Antibody edits against an HNH nuclease domain-containing protein

The target is an HNH nuclease domain-containing protein from Bacillota: MFDYYHRKWKKKQKHILRLDKYKDRVAAMYGRTEEATTVHHIYPAEEYPEYAWCDWNLISVSQGSHNKLENRKTGELTVLGRQLMDITIPGRDWRNKA

The starting antibody Fv, numbered sequentially along each chain: VH: QVQLVQSGAEVKKPGASVKVSCKASGYTFTDYAYSWVRQAPGQGLEWMGVIKTAGNTYYAQKLQGRVTMTTDTSTSTAYMELRSLRSDDTAVYYCARGKGLIMDVWGQGTTVTVSS VL: DIQMTQSPSSLSASVGDRVTITCRASEDIYSALSWYQQKPGKAPKLLIYAADRLQTGVPSRFSGSGSGTDFTLTISSLQPEDFATYYCQQHARGSTFGQGTKLEIK

Predicted structure:
Amino acid sequence: MFDYYHRKWKKKQKHILRLDKYKDRVAAMYGRTEEATTVHHIYPAEEYPEYAWCDWNLISVSQGSHNKLENRKTGELTVLGRQLMDITIPGRDWRNKA
Amino acid sequence: QVQLVQSGAEVKKPGASVKVSCKASGYTFTDYAYSWVRQAPGQGLEWMGVIKTAGNTYYAQKLQGRVTMTTDTSTSTAYMELRSLRSDDTAVYYCARGKGLIMDVWGQGTTVTVSS
Amino acid sequence: DIQMTQSPSSLSASVGDRVTITCRASEDIYSALSWYQQKPGKAPKLLIYAADRLQTGVPSRFSGSGSGTDFTLTISSLQPEDFATYYCQQHARGSTFGQGTKLEIK
Repeated sequence: MFDYYHRKWKKKQKHILRLDKYKDRVAAMYGRTEEATTVHHIYPAEEYPEYAWCDWNLISVSQGSHNKLENRKTGELTVLGRQLMDITIPGRDWRNKA
Repeated sequence: QVQLVQSGAEVKKPGASVKVSCKASGYTFTDYAYSWVRQAPGQGLEWMGVIKTAGNTYYAQKLQGRVTMTTDTSTSTAYMELRSLRSDDTAVYYCARGKGLIMDVWGQGTTVTVSS
Repeated sequence: DIQMTQSPSSLSASVGDRVTITCRASEDIYSALSWYQQKPGKAPKLLIYAADRLQTGVPSRFSGSGSGTDFTLTISSLQPEDFATYYCQQHARGSTFGQGTKLEIK
């Protein structure tokens, strides 16, 4: 089970938020500017432990966007969360798309 | 049983193209991504790229512009096409599936020989 | 690209030996590292994923360890069927294989 409370994970979250300039990257896909407060695993860490720390698998979101992507109680992806996973190519650096 | 069966060996001249097929059986095709890996004679493994859902691809930089990967969900088949073949493209070409870039099931390999 | 360097390139060992093979990444790949076994004329076979997780059906004498840049595959008691070439694979950014380690019977 992935430990979201581990000190290393908290450092990684800060790194990803900084990479995303504290902007909600999901909201940005719909033309909205919102502040990000947390980091979402695109491919769930429970099923994909090998991707749990990869930058391409981590996306900065507001709590609002996070609630749209996964069920907070179960950690399961919603339809929208699964759609985001489906368009994300493992290992591709979507932040520096050239 | 879960398996990937690839098309047969190919002999090609420089400048031609080759398209290798990889037919899946025994599982739900669309649950997985499909990687292609090649191995030149006596050499190591070289990752060529991956496809997840139609049109969602990521190719090794070395092959960008020469390779196209596609799938046909109606036949549970992945395809890899390599264009503008050169003699150093002579290799065994493998397809492999995974729920990401981990390759847990591999096809038997397809030998492609490029010679003038 | 992330380069993967395996050591040694080849080694000879006897049945029953403890064997270690290492793989070093040119940059941090966290735990996005897999190990494969390949016998001549055959497709590779997945042994270890996520650096230290044993694939289903793989004997428990195989184990993986490491994170970040340095990774190890260990065979605790070498068996006759383990003579093969071993590859590591990173999948943190695209994918790259190491050059391979050929394990031969002494």

Every structure and binding outcome here comes from computation, not experiment.

1. Heavy Tyr58 lies against target Ile89, Gly91 and Arg92, while light Ser31 grazes target Pro49 and Glu50. What follows from changing heavy tyrosine 58 to tryptophan and light serine 31 to glycine? Predicted binding is weaker, and the starting design remains the running best. The mutant has no reliable bound structure. The larger ring may fit poorly, or glycine may loosen its loop.

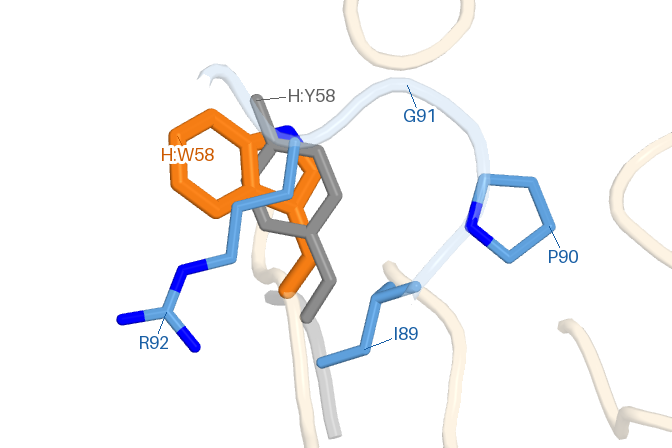
Heavy tyrosine 58 (gray) to tryptophan (orange), with target Ile89, Pro90, Gly91 and Arg92 in blue. Throughout, dashed lines are the polar contacts of just the one model drawn; the text goes by what most predictions agree on, which may be fewer bonds.

2. Heavy Ile102 rests against target Glu50. What does changing heavy isoleucine 102 to threonine do? The mutant is predicted to bind more tightly and becomes the running best. Threonine only brushes target Glu50 and Tyr51, and light His91 gains a hydrogen bond to that tyrosine. A smaller, polar side chain probably makes a better neighbour for the charged glutamate.

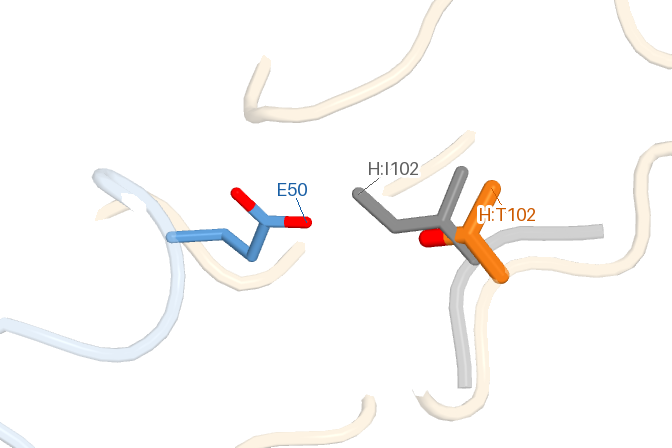
Heavy isoleucine 102 to threonine, beside target Glu50.

3. Heavy Lys52 now hydrogen-bonds to the target's Tyr43 and Met85 backbone and touches its Asp86 and Ile89. Light His91 contacts target Glu50 and Tyr51. How does changing heavy lysine 52 to isoleucine and light histidine 91 to lysine fare? Predicted binding is far weaker, with no dependable arrangement of the complex. Lost hydrogen bonds could matter at either site.

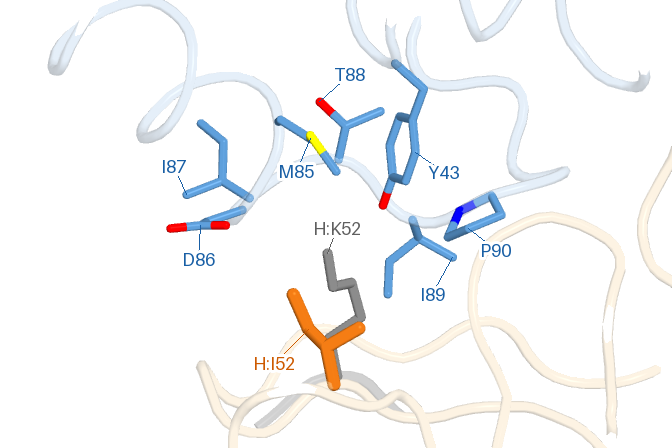
Heavy lysine 52 to isoleucine, overlaid on the earlier pose near target Tyr43, Met85, Asp86 and Ile89.

4. Light Arg93 grazes target Gly91, whose backbone bonds to that of light Gly94, and heavy Lys52 still bonds to target Tyr43 and Met85. What about heavy lysine 52 to tyrosine, light arginine 93 to leucine and light glycine 94 to glutamine? This mutant is predicted to bind far more weakly and cannot be placed reliably. Glutamine may disfavor a backbone shape that glycine allows, though any of the edits could be responsible.

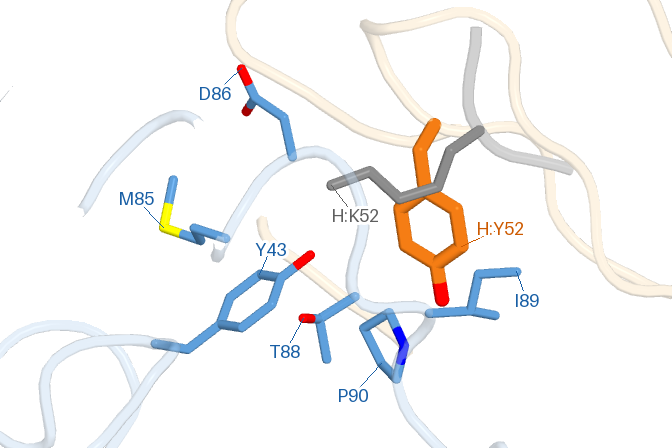
Heavy lysine 52 to tyrosine, near target Tyr43, Met85, Asp86 and Ile89.

5. Heavy Lys52 and Tyr58 both touch target Ile89, and heavy Lys99 leans on target Tyr48. What comes of changing heavy lysine 52 to proline, heavy tyrosine 58 to tryptophan and heavy lysine 99 to aspartate? Predicted binding is much weaker, leaving no trustworthy contacts to inspect. Proline might distort its loop, and the target's acidic stretch around Tyr48 might repel aspartate.

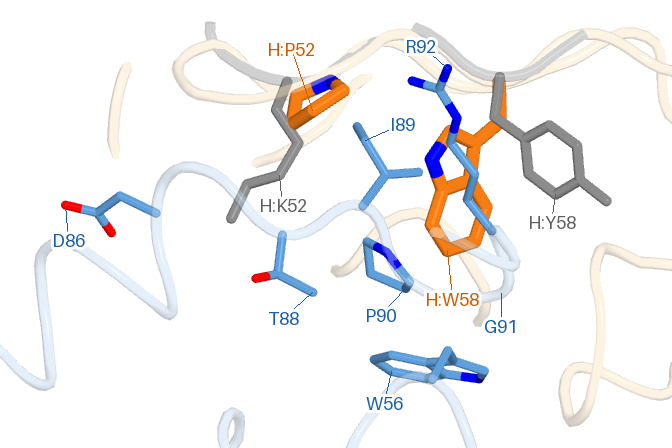
Heavy tyrosine 58 to tryptophan and lysine 52 to proline, overlaid on the earlier pose near target Asp86, Ile89 and Arg92.

6. Heavy Ala33 makes no steady contact, while light His91 touches target Glu50 and bonds to target Tyr51. What is the effect of heavy alanine 33 to phenylalanine with light histidine 91 to proline? Predicted binding is stronger, and both edits join the running best. Phenylalanine meets target Tyr43 and Pro90, and light Pro91 bonds to target Tyr51 through its backbone. Heavy Lys52 trades its bond to target Tyr43 for a salt bridge with target Asp86, and light Ala92 takes over the backbone bond to target Gly91. The ring may fill a gap while proline steadies its loop, but their contributions cannot be separated here.

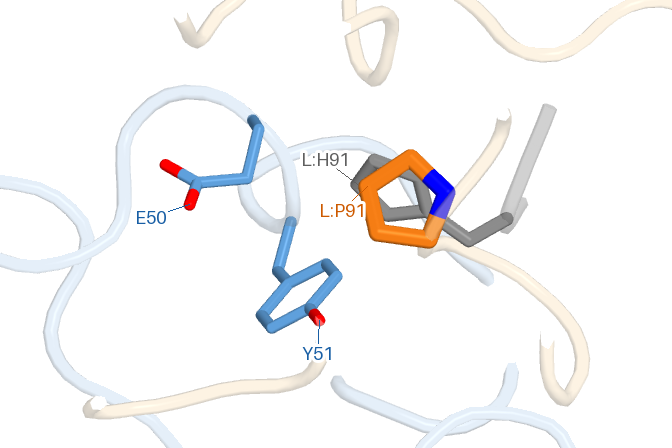
Light histidine 91 to proline, beside target Glu50 and Tyr51.

7. Light Tyr30 hydrogen-bonds to target Lys12 and lies against target Trp53 and Cys54. What happens on changing light tyrosine 30 to isoleucine? Predicted binding is far weaker. Of those partners, isoleucine keeps only the tryptophan, and light Gly94 loses a backbone bond to target Pro90. A short, branched side chain probably cannot replace the ring's reach and flat face.

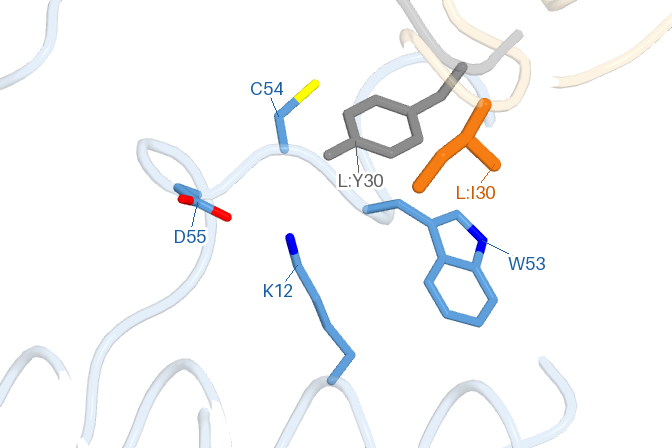
Light tyrosine 30 to isoleucine, near target Lys12, Trp53 and Cys54.

8. Heavy Phe33 spans target Tyr43 and Pro90. How does heavy phenylalanine 33 to valine compare? It is predicted to bind more weakly. Valine reaches only the proline. Heavy Lys52 returns to target Tyr43 and loses its salt bridge, while heavy Asn56 and Thr57 each lose a hydrogen bond. The ring seems to help position these neighbours as well as supplying contact.

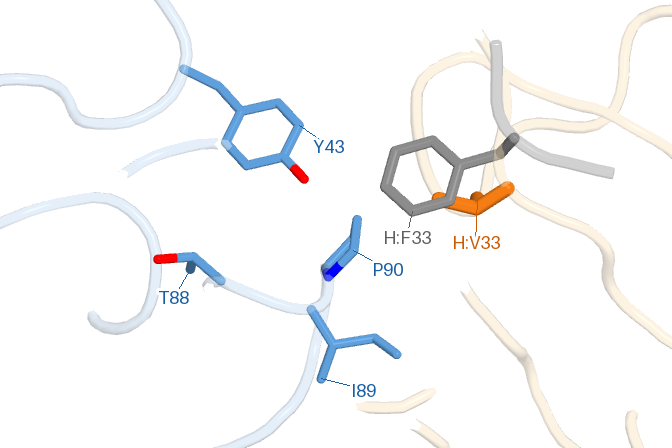
Heavy phenylalanine 33 to valine, near target Tyr43, Ile89 and Pro90.

9. Heavy Asn56 bonds to target Asp86 and Arg92, light Arg53 touches target Pro49, and light Pro91 bonds to target Tyr51. What results from heavy asparagine 56 to arginine, light arginine 53 to valine and light proline 91 to isoleucine? The mutant is predicted to bind much more weakly. The new arginine adds packing but drops the bond to target Arg92, valine makes no steady contact, and isoleucine touches target Glu50 and Tyr51 without the backbone bond. Heavy Thr57 and light Ala92 also lose backbone bonds. Extra packing apparently fails to offset these losses.

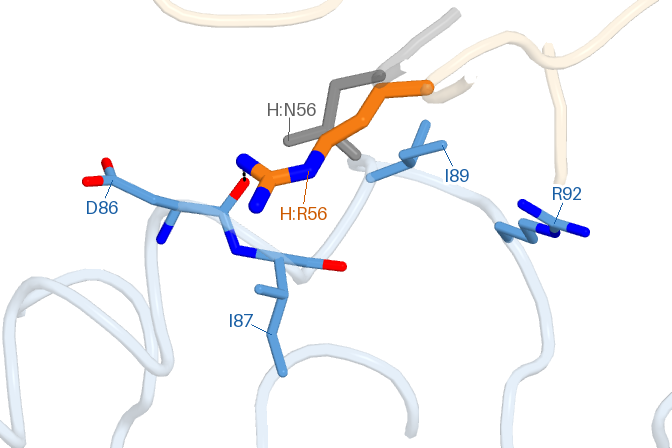
Heavy asparagine 56 to arginine, near target Asp86, Ile87, Ile89 and Arg92.

10. Heavy Leu101 rests on target Pro90 and bonds through its backbone to target Tyr51. What does heavy leucine 101 to methionine bring? Predicted binding is weaker. Methionine keeps both contacts, but light Pro91 and Gly94 lose their backbone bonds to the same target residues. Leucine's shape may help hold that shared patch in register.

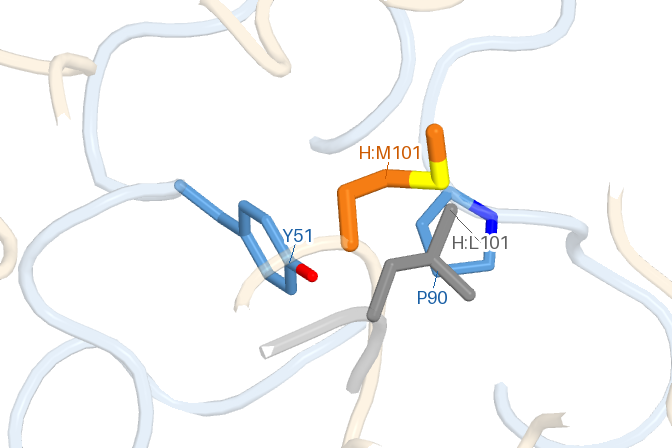
Heavy leucine 101 to methionine, beside target Tyr51 and Pro90.

11. Light Asp52 has no steady target partner, and light Arg93 lies against target Gly91. What about light aspartate 52 to serine with light arginine 93 to glutamine? Predicted binding is essentially unchanged, so the running best stands. Serine also lacks a partner, glutamine skims target Pro90 and Gly91, and heavy Asn56 loses its bond to target Asp86. Neither charge appears essential.

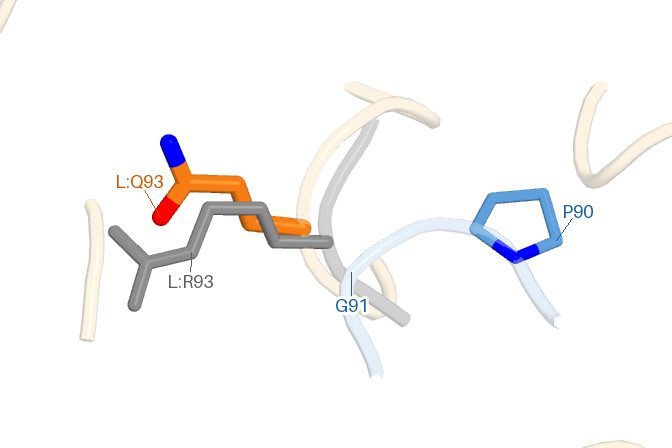
Light arginine 93 to glutamine, beside target Pro90 and Gly91.

12. Heavy Lys52 forms a salt bridge with target Asp86. What if heavy lysine 52 to glycine accompanies light aspartate 52 to serine and light arginine 93 to glutamine? The mutant is predicted to bind more tightly, and all three edits enter the running best. Glycine and serine make no steady contacts, and glutamine brushes target Trp56, Pro90 and Gly91. Heavy Asn56 shifts its bond from the backbone of target Asp86 to that of Ile87. Heavy Phe33 leaves target Tyr43, and light Tyr30 loses its bond to target Lys12. Since the light edits alone are neutral, glycine likely makes the difference, perhaps by giving its loop room to settle.

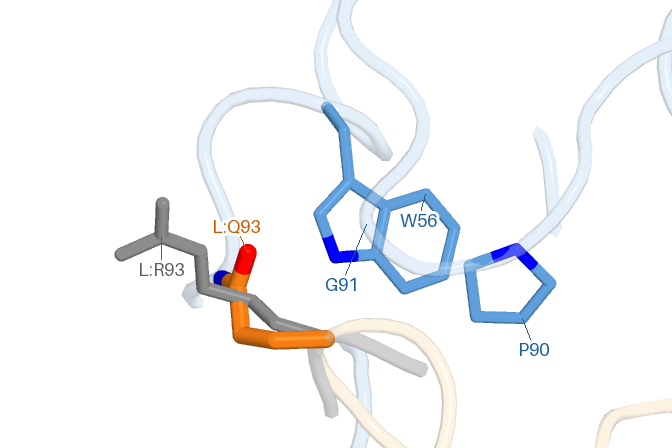
Light arginine 93 to glutamine, near target Trp56, Pro90 and Gly91.

13. Heavy Phe33 now touches target Ile89. The light Ala92 backbone bonds to target Trp56 and Gly91, both grazed by light Gln93. How do heavy phenylalanine 33 to aspartate, light alanine 92 to proline and light glutamine 93 to glutamate fare together? Predicted binding is far weaker, and no convincing complex emerges. Plausible causes include charge on a hydrophobic patch and proline's lack of a backbone hydrogen-bond donor.

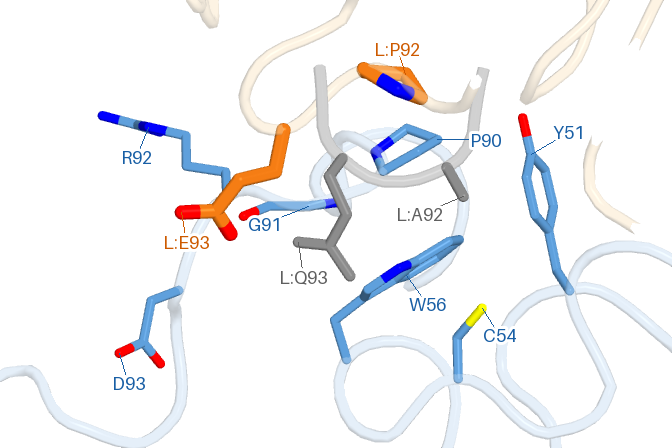
Light alanine 92 to proline and glutamine 93 to glutamate, overlaid on the earlier pose near target Trp56, Pro90 and Gly91.

14. Light Ala32 sits against target Glu50. What follows from light alanine 32 to arginine? The mutant is predicted to bind far more weakly, and its placement is uncertain. Although the charges are complementary, arginine probably overfills the space.

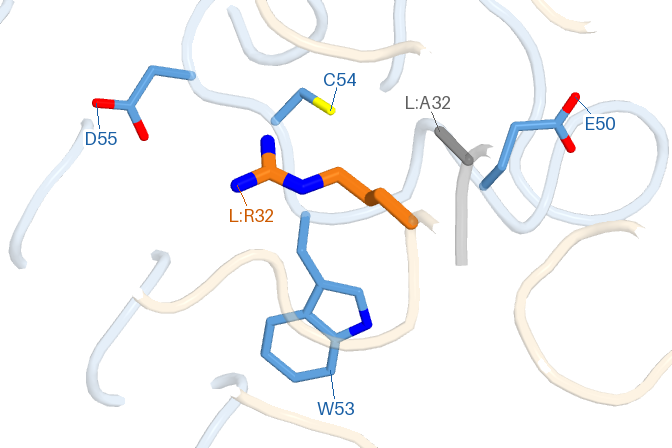
Light alanine 32 to arginine, near target Glu50 and Trp53.

15. Heavy Leu101 and light Pro91 both bond to target Tyr51, and light Ala32 touches target Glu50. What comes of heavy leucine 101 to isoleucine, light alanine 32 to valine and light proline 91 to leucine? Predicted binding is much weaker. Valine contacts target Glu50 and Tyr51, but the other two new residues merely graze the target and lose their bonds. Light Ala92 loses its bond to target Gly91, and heavy Lys99 leaves target Tyr48. Altered bulk and branching may upset a close fit.

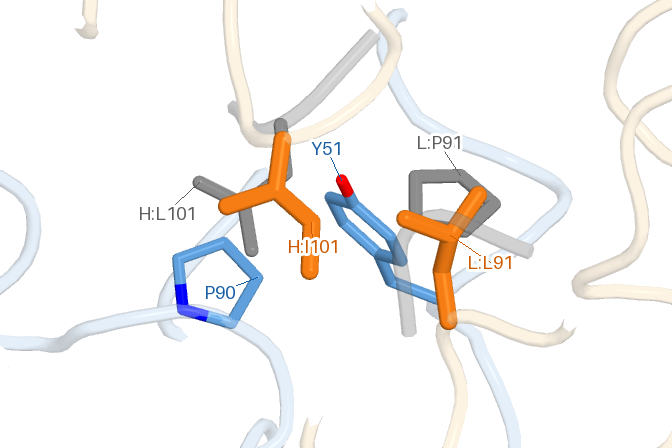
Heavy leucine 101 to isoleucine and light proline 91 to leucine, beside target Tyr51 and Pro90.

The best design overall is mutant 12, predicted to bind far more tightly than the start, with a confidently modelled interface. It carries heavy Phe33, Gly52 and Thr102 and light Ser52, Pro91 and Gln93: VH: QVQLVQSGAEVKKPGASVKVSCKASGYTFTDYFYSWVRQAPGQGLEWMGVIGTAGNTYYAQKLQGRVTMTTDTSTSTAYMELRSLRSDDTAVYYCARGKGLTMDVWGQGTTVTVSS VL: DIQMTQSPSSLSASVGDRVTITCRASEDIYSALSWYQQKPGKAPKLLIYAASRLQTGVPSRFSGSGSGTDFTLTISSLQPEDFATYYCQQPAQGSTFGQGTKLEIK

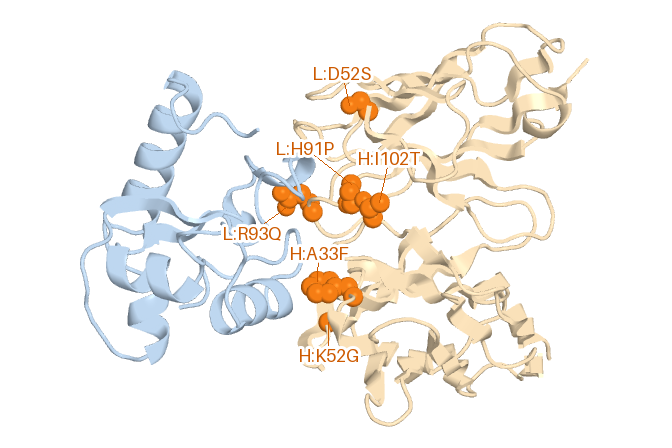
The final complex, with the target pale blue, the binder pale orange and side chains that differ from the start as orange spheres.

Along the target's Ile89 to Arg92 loop, the predictions favor aromatic rings at heavy 33 and 58, leucine at heavy 101 and glycine at heavy 52, supported by hydrogen bonds from heavy Asn56 and Thr57. Around target Glu50, Tyr51 and Trp53, they favor tyrosine at light 30, a small residue at light 32 and polar threonine at heavy 102. Light Pro91, Ala92 and Gly94 link the two patches through backbone hydrogen bonds. The predictions argue against replacing the rings at light 30 or heavy 33 with smaller branched side chains, crowding light 32 for a possible salt bridge, or trading backbone bonds for bulk.